A tyrosine on a loop of the target, with aspartates and other aromatic rings around it, marks the site discussed here. The target is a SUKH-3 immunity protein from Bacillota, and the binder is a helical minibinder of 68 residues.

Target sequence: MFDIIYEINMLEEKYGDDFNWGTDFNCDFFQKQLARESDLTPYKKVKALAKCYSNDDVLFLLDNKSYRIYHLTYSSGEPRYIEFQNGKDVIEYIEKQYIDEYM

Starting binder: SAAELFEEVLRIARANPGNPRVQQVLERALARLRRIERTLGGHPAEAERLAARELRRRMRKMQRILAR

Co-folded model of the target and the binder:
Amino acid sequence: MFDIIYEINMLEEKYGDDFNWGTDFNCDFFQKQLARESDLTPYKKVKALAKCYSNDDVLFLLDNKSYRIYHLTYSSGEPRYIEFQNGKDVIEYIEKQYIDEYM
Amino acid sequence: SAAELFEEVLRIARANPGNPRVQQVLERALARLRRIERTLGGHPAEAERLAARELRRRMRKMQRILAR
């Protein structure tokens, strides 16, 4: 069974304290922030799963199906995002991002 | 705390003024802290949490640069 929270925590364990994504953050705060910036009425469930500490990016799961990394702006206008079909693609993206930037 | 981590990051950077990689890490950390204050200054608990995590990661990065 795939558990994206577990997999992100394993990446943090693998790369150490300077891994830039984590799952211990205020999910509710960032879910409300996304709702302020984007029209989420098409979606019944929006859950924040992980936070990038080095920028404004947050990983969300929409309707238990689609994953999105939103670039929150804290201003007017729709935030841009990257969408993934499954959690494995998210893990590959996050790990590659870290390797390309930090190793 | 974020304040303690910030002091440590500054100490490391000022001890290594000729290391461009360390100075770049400091510059990115300062830019990130300013952004956190601008966007989350009204939410001090969240701002503190994010700043502390970012500063710890920046301090670790400096230490790794200097260990090589």
């Amino acid at each position: 069974m795939f558990d994206i929270i577990y997999e992100i925590n394993m990446l943090e364990e693998k790369y150490g304290d300077d891994f830039n994504w984590g799952t211990d953050f205020n999910c509710d705060f960032f879910q409300k922030q996304l709702a302020r910036e984007s029209d989420l009425t098409p979606y019944k469930k929006v859950k924040a799963l992980a936070k990038c500490y080095s920028n404004d990016d947050v990983l969300f799961l929409l309707d238990n199906k689609s994953y999105r990394i939103y670039h929150l702006t804290y201003s007017s206008g729709e935030p841009r995002y990257i969408e993934f079909q499954n959690g494995k693609d998210v893990i590959e993206y996050i790990e590659k991002q870290y390797i390309d930037e930090y190793m | 705390s974020a304040a303690e981590l910030f002091e440590e990051v500054l100490r490391i950077a000022r001890a290594n003024p000729g290391n461009p990689r360390v100075q770049q890490v400091l510059e990115r950390a300062l830019a990130r802290l300013r952004r956190i204050e601008r966007t989350l200054g009204g939410h001090p608990a969240e701002a503190e949490r994010l700043a502390a995590r970012e500063l710890r990661r920046r301090m670790r990065k400096m230490q790794r640069i200097l260990a090589r």

All structures and outcomes below are computer predictions, and none has been measured. Each step applies one or more mutations to the reference, meaning the best binder up to that point.

The starting binder meets the target with its second and third helices. Binder L50 and R53 lie against the loop tyrosine, target Y53. From helix 2, R32 and R35 pair with target D56, while T39 and L40 sit at an aromatic patch that includes target F29 and Y74. Toward the end of helix 3, R60 and R64 reach target D17 and D18, respectively.

Step 1 sets R64H against the reference, and the predicted advantage in binding goes to the reference by a wide margin. Binder R64 forms a salt bridge with target D18. Histidine is shorter and mostly uncharged at neutral pH, so it probably cannot maintain that pairing. The variant has no reliable placement on the target, and arginine stays.

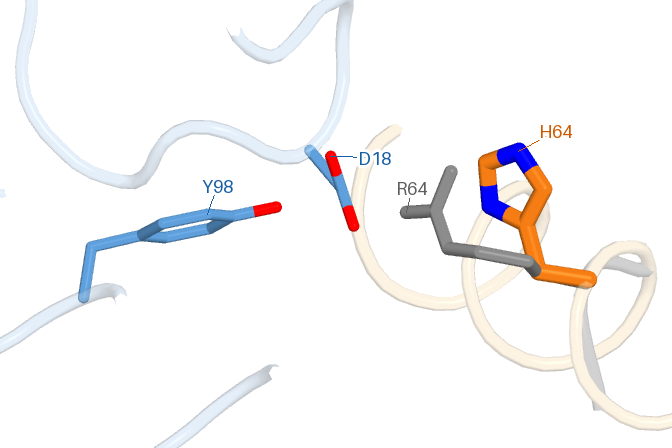
R64H overlaid on the earlier design's pose near target D18 and Y98, with the old side chain in gray, the new one in orange and target residues in blue. These views use one predicted model apiece and draw its polar contacts as dashes; the discussion ignores those that don't recur across predictions.

Step 2 is T39Y/L40H, which the model estimates to diminish binding greatly. In the reference, binder T39 rests against target Y74, and binder L40 touches both that ring and target F29. The variant cannot be placed with confidence. A bulky tyrosine may crowd the patch, and a polar histidine may suit it less than leucine does, but the two effects cannot be separated.

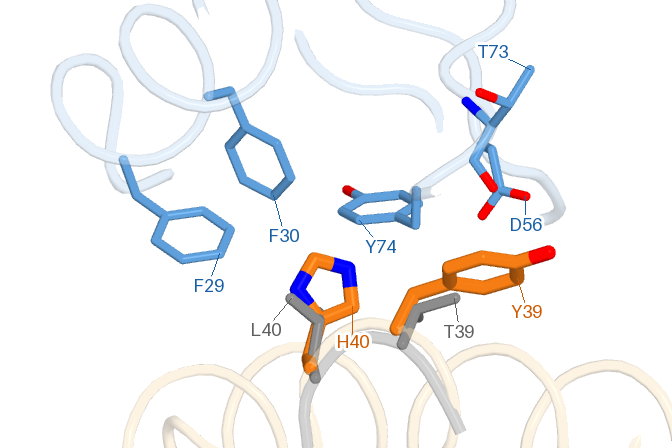
T39Y/L40H overlaid on the earlier design's pose, with target F29, F30, D56, T73 and Y74.

In step 3, the T39V variant's predicted affinity probably sinks below that of the reference. Valine has nearly the shape of threonine, with a methyl in place of the hydroxyl, and it lies against target Y74 as threonine does. The contacts do not explain the drop. The starting design remains the reference.

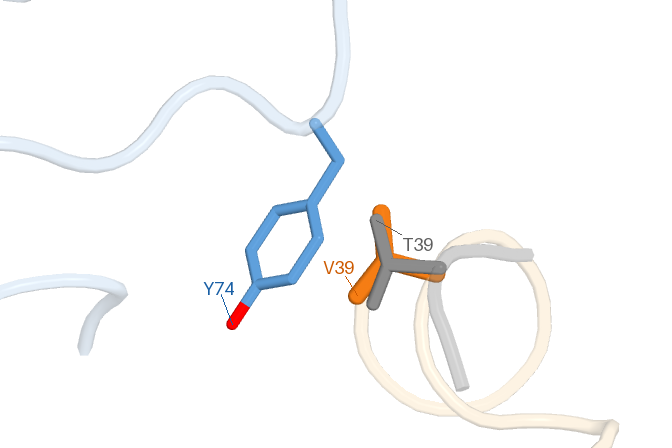
T39V beside target Y74.

Step 4 compares H43Y/R60E with the reference, and the prediction strongly favors the reference. Binder H43, in the loop between helices 2 and 3, leans on target F29, and binder R60 makes a salt bridge with target D17. No dependable pose emerges for the variant. Glutamate would bring a negative charge toward an aspartate, a plausible cost, although the larger ring at position 43 may also contribute.

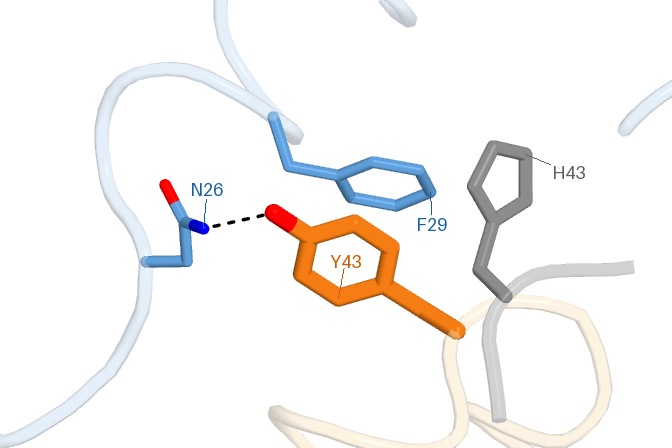
H43Y with target N26 and F29.

For step 5, the model estimates that T39S/R64E sharply weakens binding. Serine removes a methyl group from the binder residue next to target Y74, and glutamate reverses the charge that pairs with target D18. The variant's position on the target is uncertain. Together with step 1, this suggests that position 64 needs its positive charge, though serine's share of the loss is unknown.

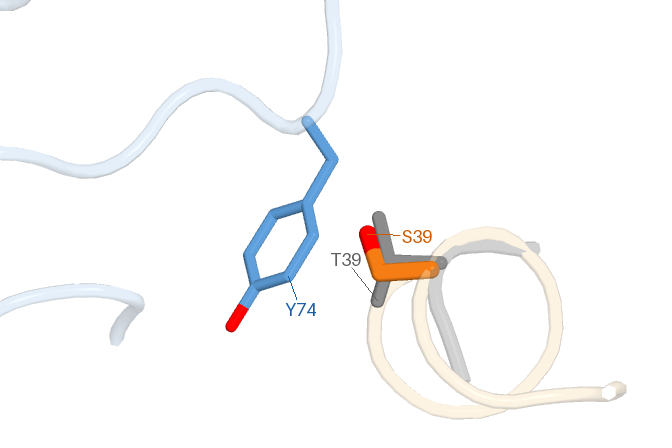
T39S overlaid on the earlier design's pose, next to target Y74.

In step 6, the R32Q variant's modelled affinity probably falls far below that of the reference. Binder R32 forms a salt bridge with target D56, hydrogen bonds to the backbone of target Y53 and N55, and lies along target S54 and N55. It also sits near the like charge of target K51. Glutamine would ease that repulsion, yet the variant finds no convincing pose, so the arginine's network appears to outweigh its awkward neighbor.

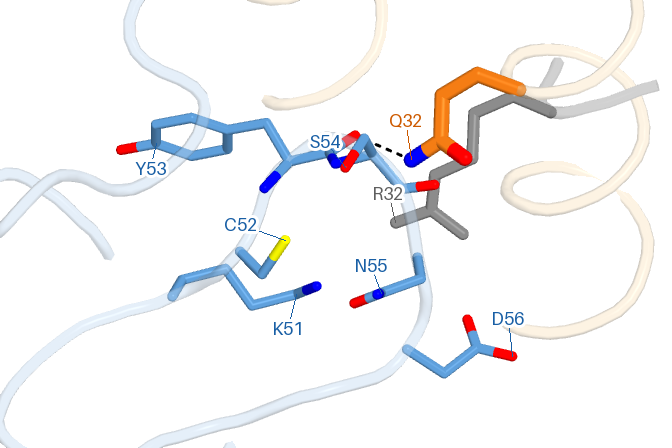
R32Q with the target stretch from K51 to D56.

Step 7 weighs R49Y/K-for-R at position 56, written R49Y/R56K, against the reference, and the predicted advantage goes to the variant. Both mutations are on helix 3. Binder R49 only grazes target N26, whereas Y49 lies against target D24 and F25 and hydrogen bonds to the D24 backbone. Binder R56 has little contact with target D17, whereas K56 rests against it and forms a salt bridge. Elsewhere, binder R60 settles against D17 too, and binder R53 loses its hydrogen bond to the D24 backbone. Tyrosine offers a flat surface and a hydroxyl, which may suit this exposed loop, but this step alone cannot divide the credit. R49Y/R56K becomes the reference.

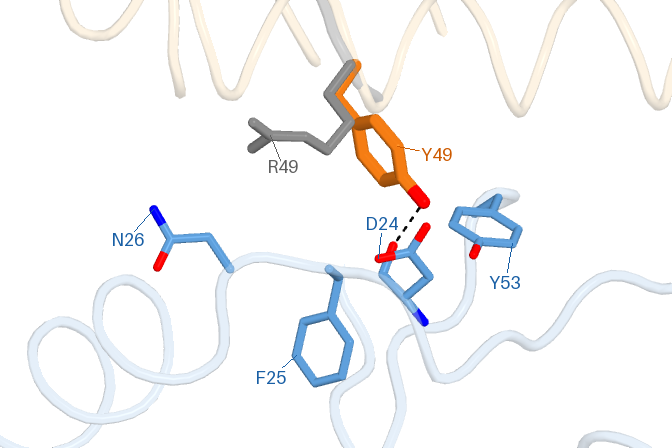
R49Y with target D24, F25, N26 and Y53.

Step 8 tries T39V on the new reference, and the model estimates that it boosts binding. Binder residue 39 touches target Y74 before and after. A fully nonpolar side chain is a reasonable partner for an aromatic ring, but that is equally true in step 3, where the same mutation loses. Its effect seems to depend on the rest of the binder, in a way the contacts do not reveal. V39 is carried forward with Y49 and K56.

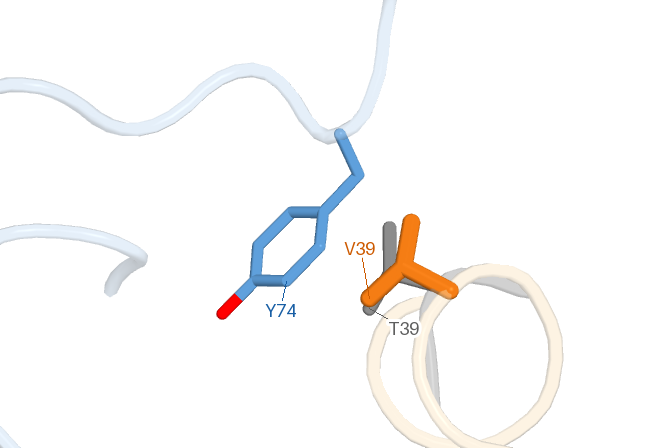
T39V and the ring of target Y74.

In step 9, the K61A variant's computed affinity probably drops far below that of the reference. Binder K61, on helix 3, hydrogen bonds to the backbone of target Y102, near the end of the target chain. Alanine has neither the reach nor a side-chain donor, and it merely brushes target D18. Binder R57 gains contact with target Y53, which apparently does not make up for the missing bond. Lysine is kept.

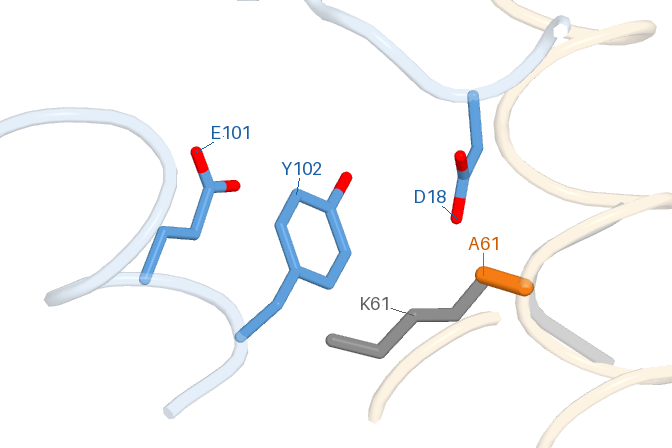
K61A with target D18, E101 and Y102.

Step 10 puts R32N/H43Y against the reference, which holds a large predicted advantage. Asparagine is neutral and much shorter than binder R32, so it is unlikely to span target D56 and the neighboring backbone. Tyrosine enlarges the binder ring that meets target F29. The variant has no trustworthy pose. The loss of R32 could be enough, given step 6, and H43Y is again not tested on its own.

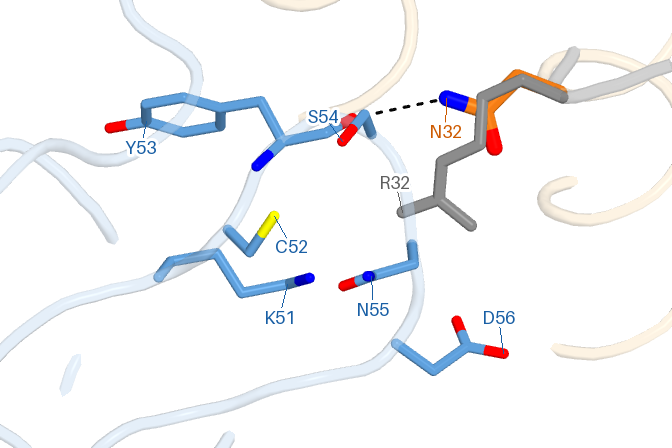
R32N with target K51, C52, Y53, S54, N55 and D56.

In step 11, G41P/R53K is estimated to reduce binding severely. In the current reference, binder R53 forms a salt bridge with target E12 and both hydrogen bonds to and lies against target Y53. Lysine keeps only the packing, perhaps because it lacks arginine's reach and broad, hydrogen-bonding tip. Binder position 41 makes no lasting contact with the target as either glycine or proline, although a rigid proline could strain the loop between the helices. Neither mutation is kept.

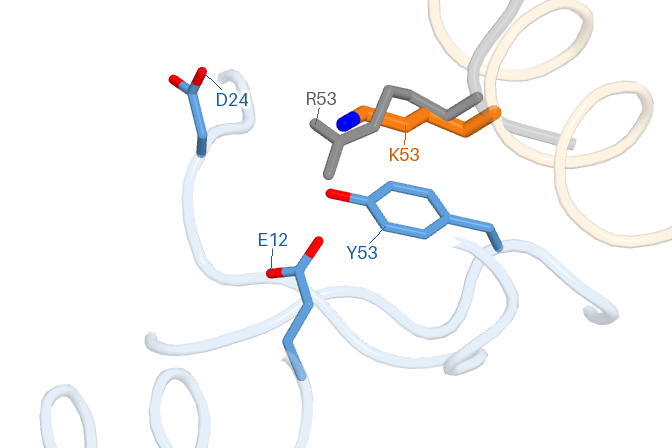
R53K with target E12, D24 and Y53.

In step 12, the R53K/K56R variant's expected affinity probably sinks below that of the reference. Binder K53 again stays against target Y53 while giving up the hydrogen bond to it and the salt bridge with target E12. Binder residue 56 has only a glancing contact with target D17, as lysine in this reference and as arginine in the variant. Position 53 is therefore the likelier cause, and the milder loss than in step 11 hints that proline carries a cost of its own there.

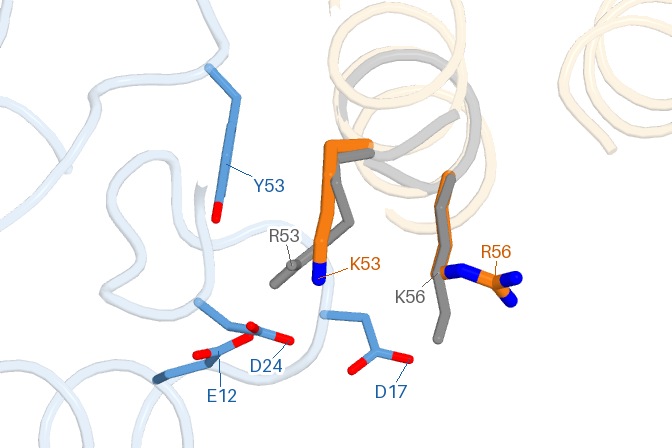
R53K/K56R with target E12, D17, D24 and Y53.

Step 13 matches R32K/L40V against the reference, and predicted binding favors the reference heavily. Lysine preserves the charge of binder R32, but its single amino group may be unable to serve target D56 and the loop backbone at once. Valine shortens the binder side chain that reaches target F29 and Y74. Both mutations look conservative, yet together they leave no reliable pose, and either could be responsible.

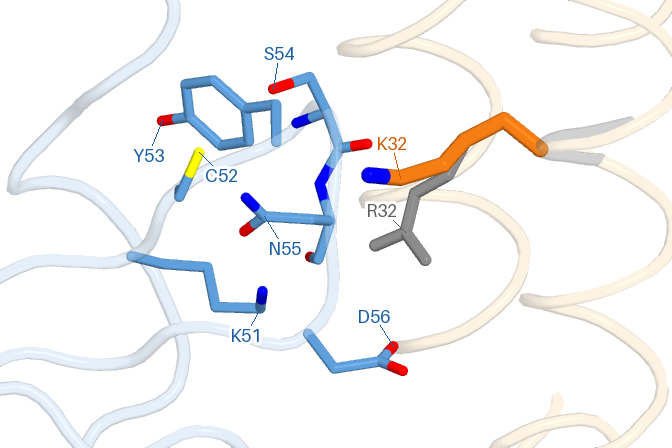
R32K overlaid on the earlier design's pose, with target residues K51 through D56.

For step 14, the model estimates that L40F/R53K greatly diminishes binding. Binder F40 keeps leucine's contacts with target F29 and Y74 and adds target F30, while binder K53 once more loses the polar links to target E12 and Y53. Further along helix 3, E54 leaves target S54, and R57 loses its hydrogen bond to the backbone of target D18 and its contact with target F19. The larger ring may shift the binder, but its effect is not isolated from that of the lysine.

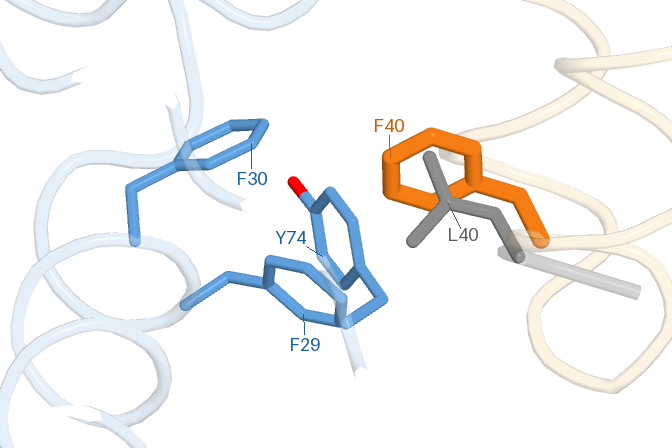
L40F with target F29, F30 and Y74.

In step 15, the Y49R variant's predicted affinity probably lies far below that of the reference. Restoring the starting arginine removes the contacts with target D24 and F25, including the backbone hydrogen bond, and puts nothing steady in their place. Binder K61 also loses its bond to target Y102. Because K56 is still present, this step isolates the tyrosine and suggests that it supplies much of the gain in step 7.

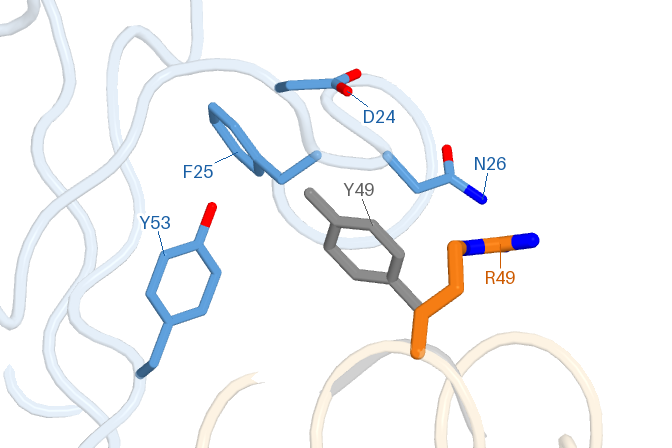
Y49R with target D24, F25, N26 and Y53.

Step 16 tests V39I/Y49R against the reference, and the predicted advantage is the reference's by a long way. Binder I39 still touches target Y74, but binder R49 only skims target D24 and F25. Binder L40 comes away from target Y74, E46 from target F29 and L50 from target K51, although E46 gains a hydrogen bond to the backbone of target N26. Losing the tyrosine could account for the result, so little can be concluded about isoleucine.

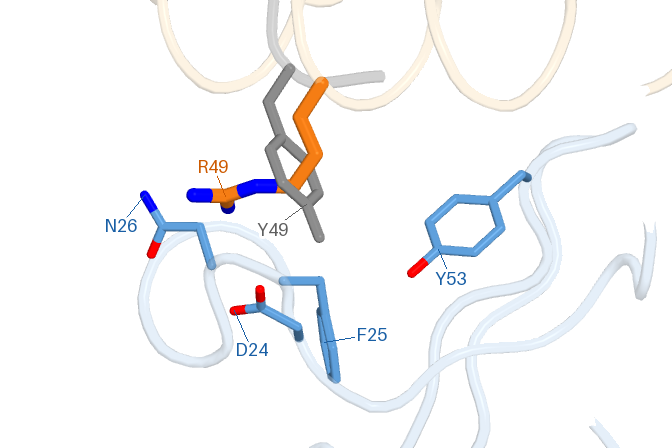
Y49R in the V39I/Y49R variant, with target D24, F25, N26 and Y53.

The best design overall is the reference from step 8, which carries T39V/R49Y/R56K. It is predicted to bind far better than the starting design, and its interface is modelled with confidence.

Final binder: SAAELFEEVLRIARANPGNPRVQQVLERALARLRRIERVLGGHPAEAEYLAARELKRRMRKMQRILAR

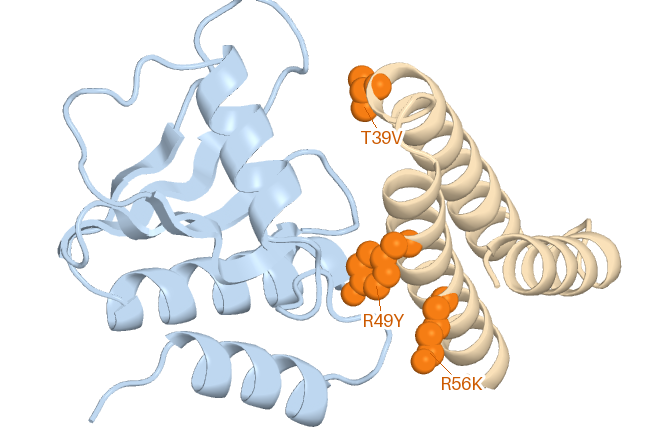
The final complex, with the target in pale blue, the binder in pale orange and the side chains changed by T39V/R49Y/R56K as orange spheres.

Against this target, the predictions favor long, positively charged side chains that reach its acidic residues and exposed backbone. On the binder, that means arginine at 32 for target D56 and its loop, arginine at 53 for target E12 and Y53, arginine at 64 for target D18, and lysine at 61 for the backbone of target Y102. Binder R35, R57 and R60 add to this network, though none is tested alone. Charge is not favored everywhere: binder position 49 does much better with a tyrosine against target D24 and F25 than with an arginine.

At the aromatic patch of target F29 and Y74, the favored binder has modest aliphatic residues, with leucine at 40 and valine at 39, the latter helping only once Y49 and K56 are in place. The predictions argue against shortening or neutralizing binder residues 32, 61 and 64. From paired mutations only, they also caution against lysine as a stand-in for arginine at 32 or 53, acidic residues facing target D17 and D18, larger rings at 39, 40 or 43, and proline in the loop between helices 2 and 3.